# Nanobody variants against a Euzebya carrier domain-containing protein

The target is a carrier domain-containing protein from Euzebya, possibly just one domain of it.

Target sequence: MTGDEIYSLLAPRLQAVLALDALPAPTARFDEDLHADSLDLVEVVEGVEQDLADAGVRVRLPEDELRDLETVRDAAEAFAALTRKEPK

Starting nanobody, numbered sequentially along the chain: QVQLVESGGGLVQAGGSLRLSCAASRSISDLLLMGWYRQAPGKQRELVADITSLGITIYADSVKGRFTIARDNAKNTAYLQMNSLKPEDTAVYYCNALDLENLDEQLWGQGTQVTVSS

Predicted starting complex, target first:
Amino acid sequence: MTGDEIYSLLAPRLQAVLALDALPAPTARFDEDLHADSLDLVEVVEGVEQDLADAGVRVRLPEDELRDLETVRDAAEAFAALTRKEPK
Amino acid sequence: QVQLVESGGGLVQAGGSLRLSCAASRSISDLLLMGWYRQAPGKQRELVADITSLGITIYADSVKGRFTIARDNAKNTAYLQMNSLKPEDTAVYYCNALDLENLDEQLWGQGTQVTVSS
Repeated sequence: MTGDEIYSLLAPRLQAVLALDALPAPTARFDEDLHADSLDLVEVVEGVEQDLADAGVRVRLPEDELRDLETVRDAAEAFAALTRKEPK
Repeated sequence: QVQLVESGGGLVQAGGSLRLSCAASRSISDLLLMGWYRQAPGKQRELVADITSLGITIYADSVKGRFTIARDNAKNTAYLQMNSLKPEDTAVYYCNALDLENLDEQLWGQGTQVTVSS
């Protein structure tokens, strides 16, 4: 899957969890722009993992990798990379 | 310049069903995300359902199992089937889309009123 496709899963969940009035831009920073805490981000990531699992794609983004991501785009690209390495 | 036009709103008794439609002015295959938001009087607009270009769906907890979102690329339309409607579902429903060519700006429809009477 592409980073843009993953962004389309991440953005609505970020909006819902953080109660944003619009989808966050791909360049938005989790800490500085969105003010997301680690619990918020875990909730969003778990939701995306479940969305992908429902579509038959099993991936897991480790929490220590999540902690190192700065922007929404960074997270989207990290997830996209995981989907390209999914074992069959 | 994509335009989104909602239809299918109206008045319905509790327990009833409605189907909302959102027609796009051009092919929706370029729309990475299409979805529905709702806003009740005095409340913030909230996500109801989204569907990606891959067919992955996201639902608000309050509507899971009752609402179904789908997209029909041949008709350039997204649909929201709303079953088992409750008075709490009363709101203006807005179609929303994310254009792959302009991720910075969401597209919004004009809104359609849904009213659920007890």

Every structure and binding effect described here is computed, not measured.

## The binder's three CDRs

What does Leu103→Ala do in the binder's CDR3? The parent, meaning the best design so far, is the starting nanobody. It cannot be placed reliably on the target, so Leu103 has no known partner.

Result: The predicted effect is negative, and the parent stays. The variant also lacks a reliable placement, so contacts cannot explain the difference.

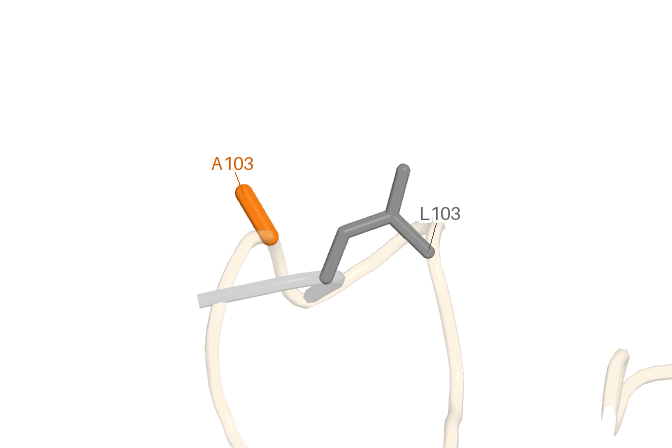
Leu103→Ala, with the old binder laid onto the new pose, the old side chain gray and the new one orange; target residues, blue in close-ups, are too distant to be drawn here. Each close-up shows one of several predicted models, with close polar atoms joined by dashes; the text counts only contacts that most of the models share.

How does the binder respond to Leu54→Ile/Leu103→Tyr? These leucines, in CDR2 and CDR3, have no established contacts.

Result: Together the changes have a negative predicted effect and are dropped. The binding position remains uncertain, and neither change can be singled out.

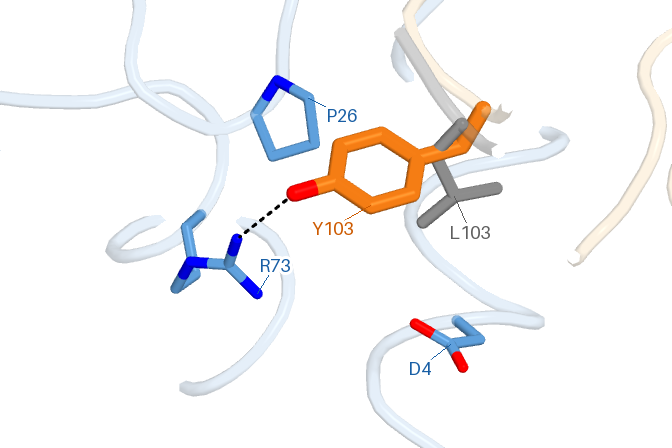
Leu103→Tyr, shown with target Asp4, Pro26 and Arg73.

What follows from Leu33→Phe, which puts an aromatic ring in CDR1? The binder's Leu33 has no identifiable partner in the parent.

Result: The predicted effect is negative, so leucine remains. The ring may be too bulky, but without a dependable model of the complex this is a guess.

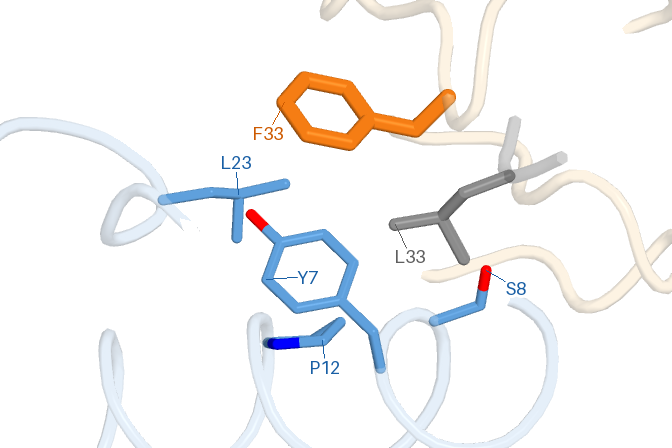
Leu33→Phe, shown with target Tyr7, Ser8, Pro12 and Leu23.

What about Asp104→Glu, which lengthens an acidic CDR3 side chain by one carbon? No contacts can be assigned to the binder's Asp104.

Result: The predicted effect is essentially neutral, and the parent is retained. The charge is the same, and the binder still has no settled position.

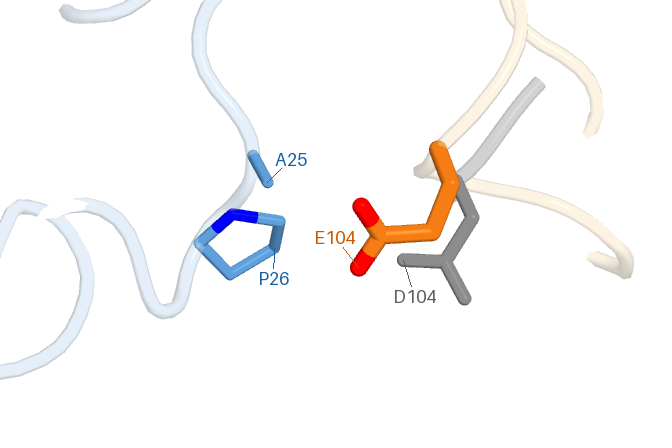
Asp104→Glu, shown with target Ala25 and Pro26.

## CDR2 positions 50 and 58

How does Asp50→Met/Ile58→Leu fare? It removes a charge from CDR2 and moves a side-chain branch away from the backbone, at two binder positions with no known contacts.

Result: The predicted effect is positive, and this variant becomes the parent. The complex can now be modelled with confidence, with Met50 and Leu58 both against target Pro12. Proline's hydrocarbon ring plausibly suits nonpolar neighbors, though this variant does not separate the two contributions.

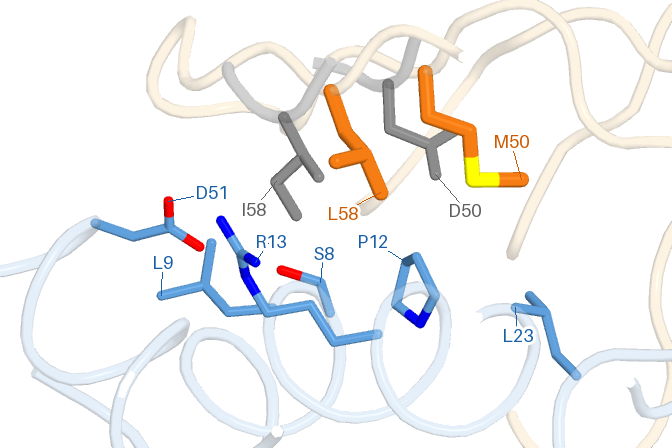
Asp50→Met/Ile58→Leu, shown with target Ser8, Leu9, Pro12, Arg13, Leu23 and Asp51.

What happens with Met50→Thr? The binder's long, flexible Met50 rests on target Pro12.

Result: A large positive effect is predicted, and Thr50 is carried forward. It still touches Pro12, while binder Leu33 gains a contact with target Leu23. A compact, uncharged side chain may cover the proline while letting the neighboring surfaces come closer.

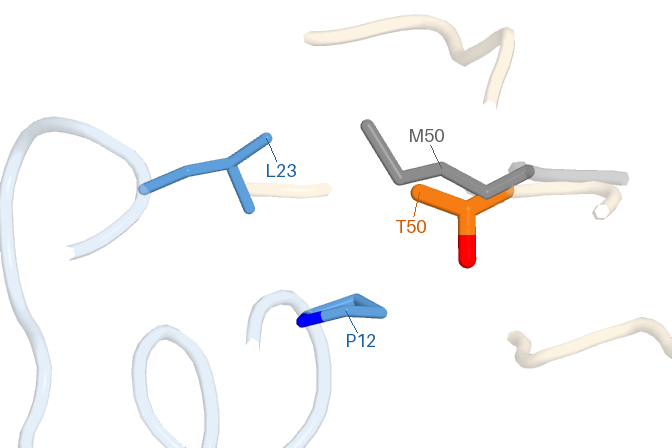
Met50→Thr, shown with target Pro12 and Leu23.

## CDR3 around target Asp4 and Tyr7

What is the effect of Leu100→Arg? In the parent, this CDR3 leucine lies against Asp4, in the target's N-terminal helix.

Result: The predicted effect is positive, making this the new parent. Arg100 only grazes target Asp4 and Glu5, and binder framework residue Leu47 picks up a contact with target Gln15. No salt bridge appears, so the benefit may come from looser attraction between a positive charge and this acidic patch.

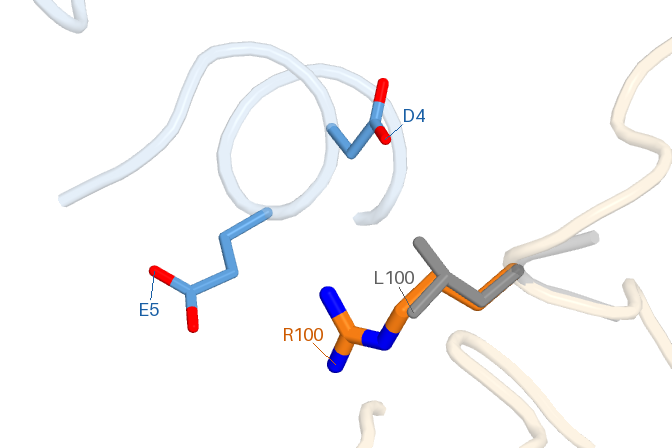
Leu100→Arg, shown with target Asp4 and Glu5.

How does Leu103→Asn compare with the parent? The binder's Leu103 now sits against target Tyr7 and Pro26.

Result: Here the predicted effect is negative, and leucine stays. Asn103 hydrogen-bonds to Asp4 and still touches Tyr7, but it leaves Pro26, and binder Leu47 loses target Gln15. Nonpolar coverage of the two rings seems worth more than the hydrogen bond, which also fits the earlier setback with the small alanine.

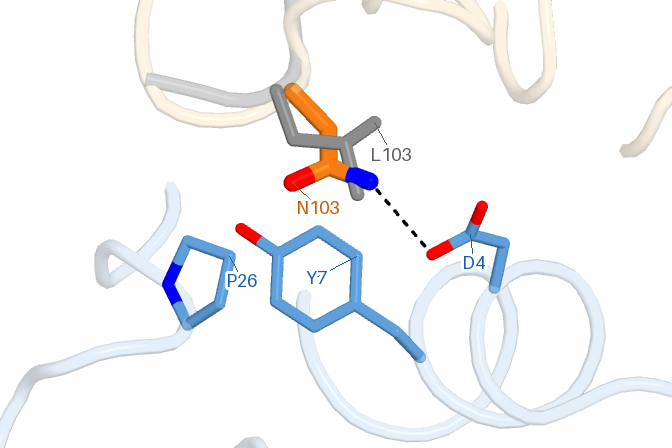
Leu103→Asn, shown with target Asp4, Tyr7 and Pro26.

## CDR1 and CDR2 along the target's N-terminal helix

What does Leu58→Ile do on its own? The binder's Leu58, in CDR2, contacts target Pro12 and Arg13, and the change restores the starting residue.

Result: The predicted effect is strongly negative, so Leu58 is kept. Ile58 retains Arg13 but trades Pro12 for Leu9 and Asp51. Binder Leu33, Leu54 and Ile56 gain contacts with target Ser8, Glu5 and Ala55, respectively, while Leu33 loses Leu23 and Leu47 loses Gln15. Since the two side chains are isomers, shape is the likely cause: branching next to the backbone appears to shift how the binder sits.

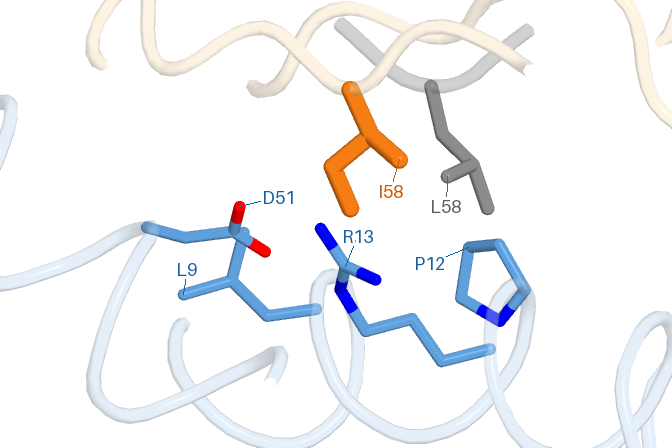
Leu58→Ile, shown with target Leu9, Pro12, Arg13 and Asp51.

What comes of Leu32→Pro in CDR1? The binder's Leu32 leans on target Asp4.

Result: A large negative effect is predicted, and the change is discarded. Pro32 only brushes target Ser8, and the contacts from binder Leu33 to Leu23 and from Leu47 to Gln15 disappear. Proline has less reach and restricts the backbone, which may displace its neighbor Leu33.

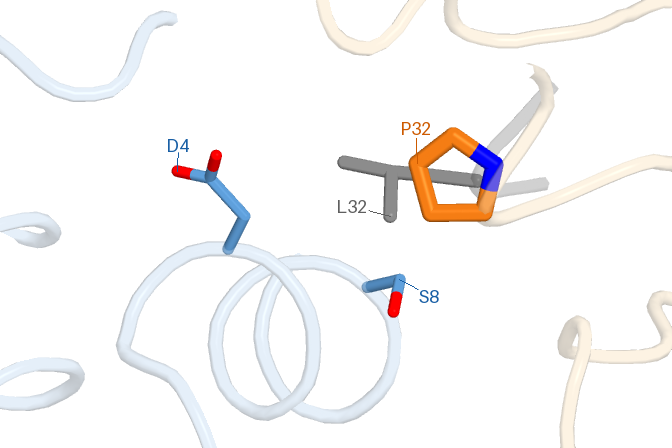
Leu32→Pro, shown with target Asp4 and Ser8.

How does the interface respond to Leu33→Gly? The binder's Leu33 spans Pro12 in the target's helix and Leu23 in a target loop.

Result: The predicted effect is sharply negative, leaving the parent in place. Gly33 makes no consistent contact. In the binder's framework, Tyr37 loses its hydrogen bond to target Gln15, and Leu47 loses both Pro12 and Gln15. New contacts from binder Leu54 to Met1 and from Leu98 to Ser8 do not compensate. Removing the side chain probably leaves a gap in the hydrophobic center and loosens CDR1.

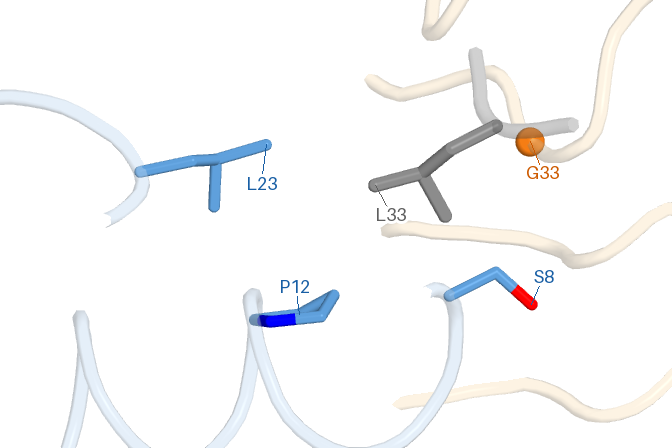
Leu33→Gly, shown with target Ser8, Pro12 and Leu23.

What is the outcome of Thr50→Asp/Gln106→Arg? The binder's Thr50 touches target Pro12, while Gln106 in CDR3 lies against target Leu23 and hydrogen-bonds to its backbone.

Result: The pair has a strongly negative predicted effect and is not kept. Asp50 scarcely reaches Pro12, and Arg106 stays against Leu23 without the hydrogen bond. Binder Leu33, Tyr37 and Leu47 lose their packing against Leu23, Gln15 and Pro12, respectively, while Thr52, Leu54 and Ile56 pick up target Leu9, Met1 and Ala55. Either new charge could be costly beside a nonpolar residue, and their shares cannot be separated.

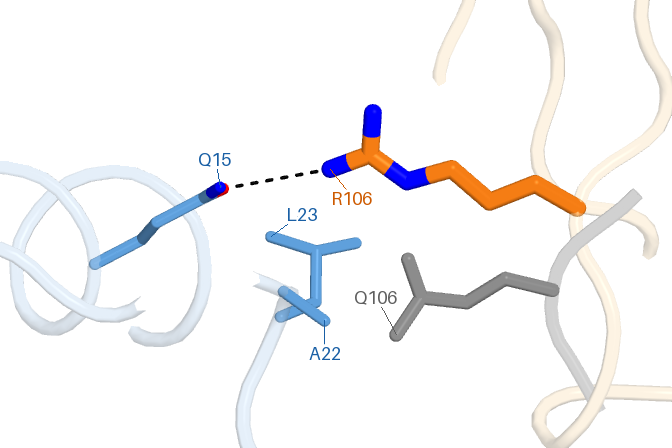
Gln106→Arg, shown with target Gln15, Ala22 and Leu23.

What does Leu33→Asn/Thr52→Ile bring? In the parent, binder Leu33 contacts target Pro12 and Leu23, and Thr52 in CDR2 contacts Ser8.

Result: The effect is predicted to be large and negative, so both original residues remain. Asn33 moves to Ser8 and hydrogen-bonds to its backbone, while Ile52 touches Ser8 and Leu9. Binder Leu54 gains target Met1, but Leu47 loses Pro12 and Gln15. Losing the hydrophobic bridge at position 33 would fit the glycine result, although Ile52 may also contribute.

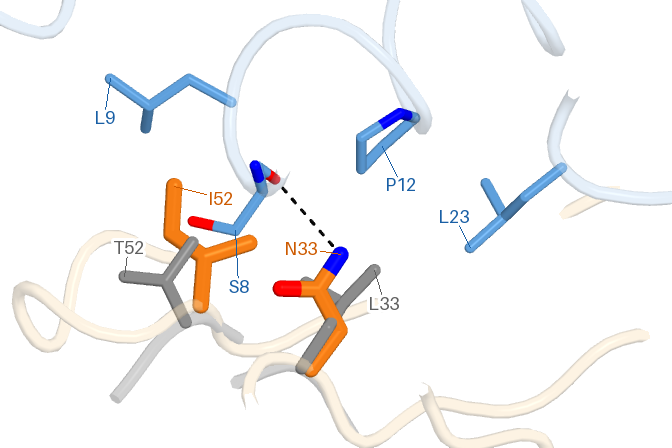
Leu33→Asn/Thr52→Ile, shown with target Ser8, Leu9, Pro12 and Leu23.

## CDR3 beside target Leu23

How does Gln106→Tyr fare? The binder's Gln106 offers target Leu23 both side-chain packing and a hydrogen bond to its backbone.

Result: The predicted effect is negative, and the parent stands. Tyr106 keeps touching Leu23 and hydrogen-bonds to target Tyr7 and the backbone of Pro24, but binder Leu47 loses Pro12. Fitting the large ring may disturb packing elsewhere by more than the hydrogen bonds repay.

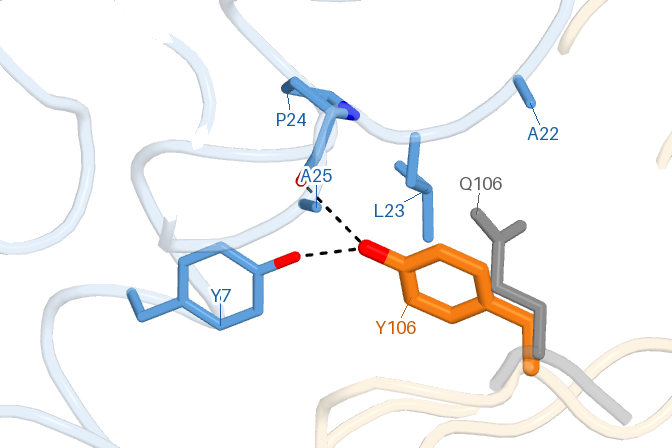
Gln106→Tyr, shown with target Tyr7, Ala22, Leu23, Pro24 and Ala25.

And what of Gln106→Ile? It replaces the same binder glutamine, which touches target Leu23 and bonds to its backbone, with a branched hydrocarbon.

Result: This change has a positive predicted effect and joins the parent. Ile106 lies against Leu23 with no hydrogen bond, and binder Leu47 gives up Gln15, so neither interaction appears essential. A medium-sized aliphatic side chain probably matches Leu23 better than a polar amide or a bulky ring.

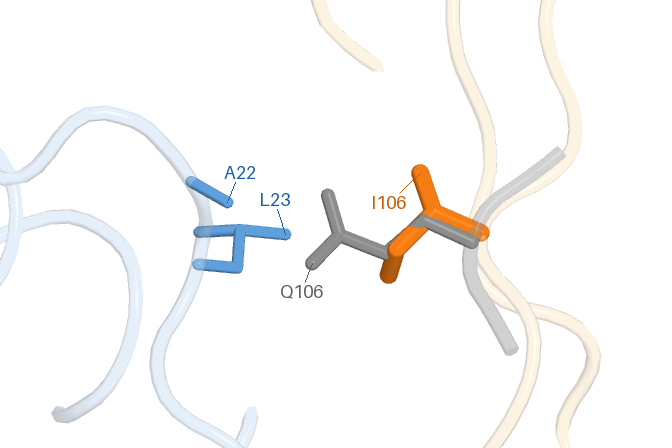
Gln106→Ile, shown with target Ala22 and Leu23.

## CDR2 beside target Leu9 and Asp51

What happens with Ile56→Asp? The binder's Ile56 contacts target Leu9 and Asp51, both in helices.

Result: The predicted effect is strongly negative, and isoleucine is retained. Asp56 still touches Leu9 but brings its negative charge close to Asp51. Binder Leu32 loses target Ser8, Leu47 loses Pro12, and framework Gln44 loses its hydrogen bond to Asp21. Charge repulsion and poorer coverage of Leu9 are the likely causes.

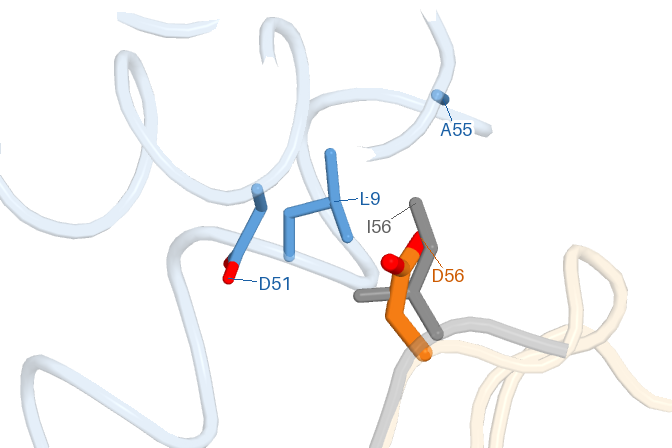
Ile56→Asp, shown with target Leu9, Asp51 and Ala55.

## The whole interface

The best design carries Asp50→Thr/Ile58→Leu/Leu100→Arg/Gln106→Ile. Its predicted binding is far better than that of the starting nanobody, and its interface is modelled with confidence.

Final sequence: QVQLVESGGGLVQAGGSLRLSCAASRSISDLLLMGWYRQAPGKQRELVATITSLGITLYADSVKGRFTIARDNAKNTAYLQMNSLKPEDTAVYYCNALDRENLDEILWGQGTQVTVSS

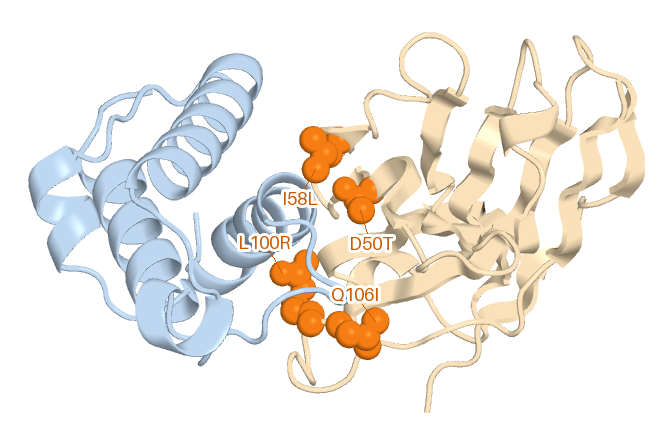
The final complex, with the target pale blue, the binder pale orange and side chains that differ from the start shown as orange spheres.

The predictions favor a closely fitted, mostly nonpolar surface over target Pro12 and Leu23. Binder Leu33 bridges the two, while Leu47, Thr50 and Leu58 surround Pro12 and Ile106 covers Leu23. Position 50 does best with a small, uncharged side chain, position 58 with leucine's particular shape, and position 106 with a medium-sized aliphatic group.

Around this center, the predictions favor keeping binder Leu103 on target Tyr7 and Pro26, Ile56 on Leu9 and Asp51, and Leu32 on Asp4, Glu5 and Ser8. Arginine is preferred to leucine at binder position 100, near the target's acidic Asp4 and Glu5. Binder Thr52 on Ser8, Leu98 on Tyr7, and framework hydrogen bonds from Tyr37 to Gln15 and Gln44 to Asp21 complete the interface, though none is changed alone.

The predictions argue against an acidic residue facing target Asp51, proline at binder position 32, glycine at 33 and isoleucine at 58. They also discourage giving up a well-fitted leucine for a hydrogen bond, as at position 103, or adding aromatic bulk at 33 or 106.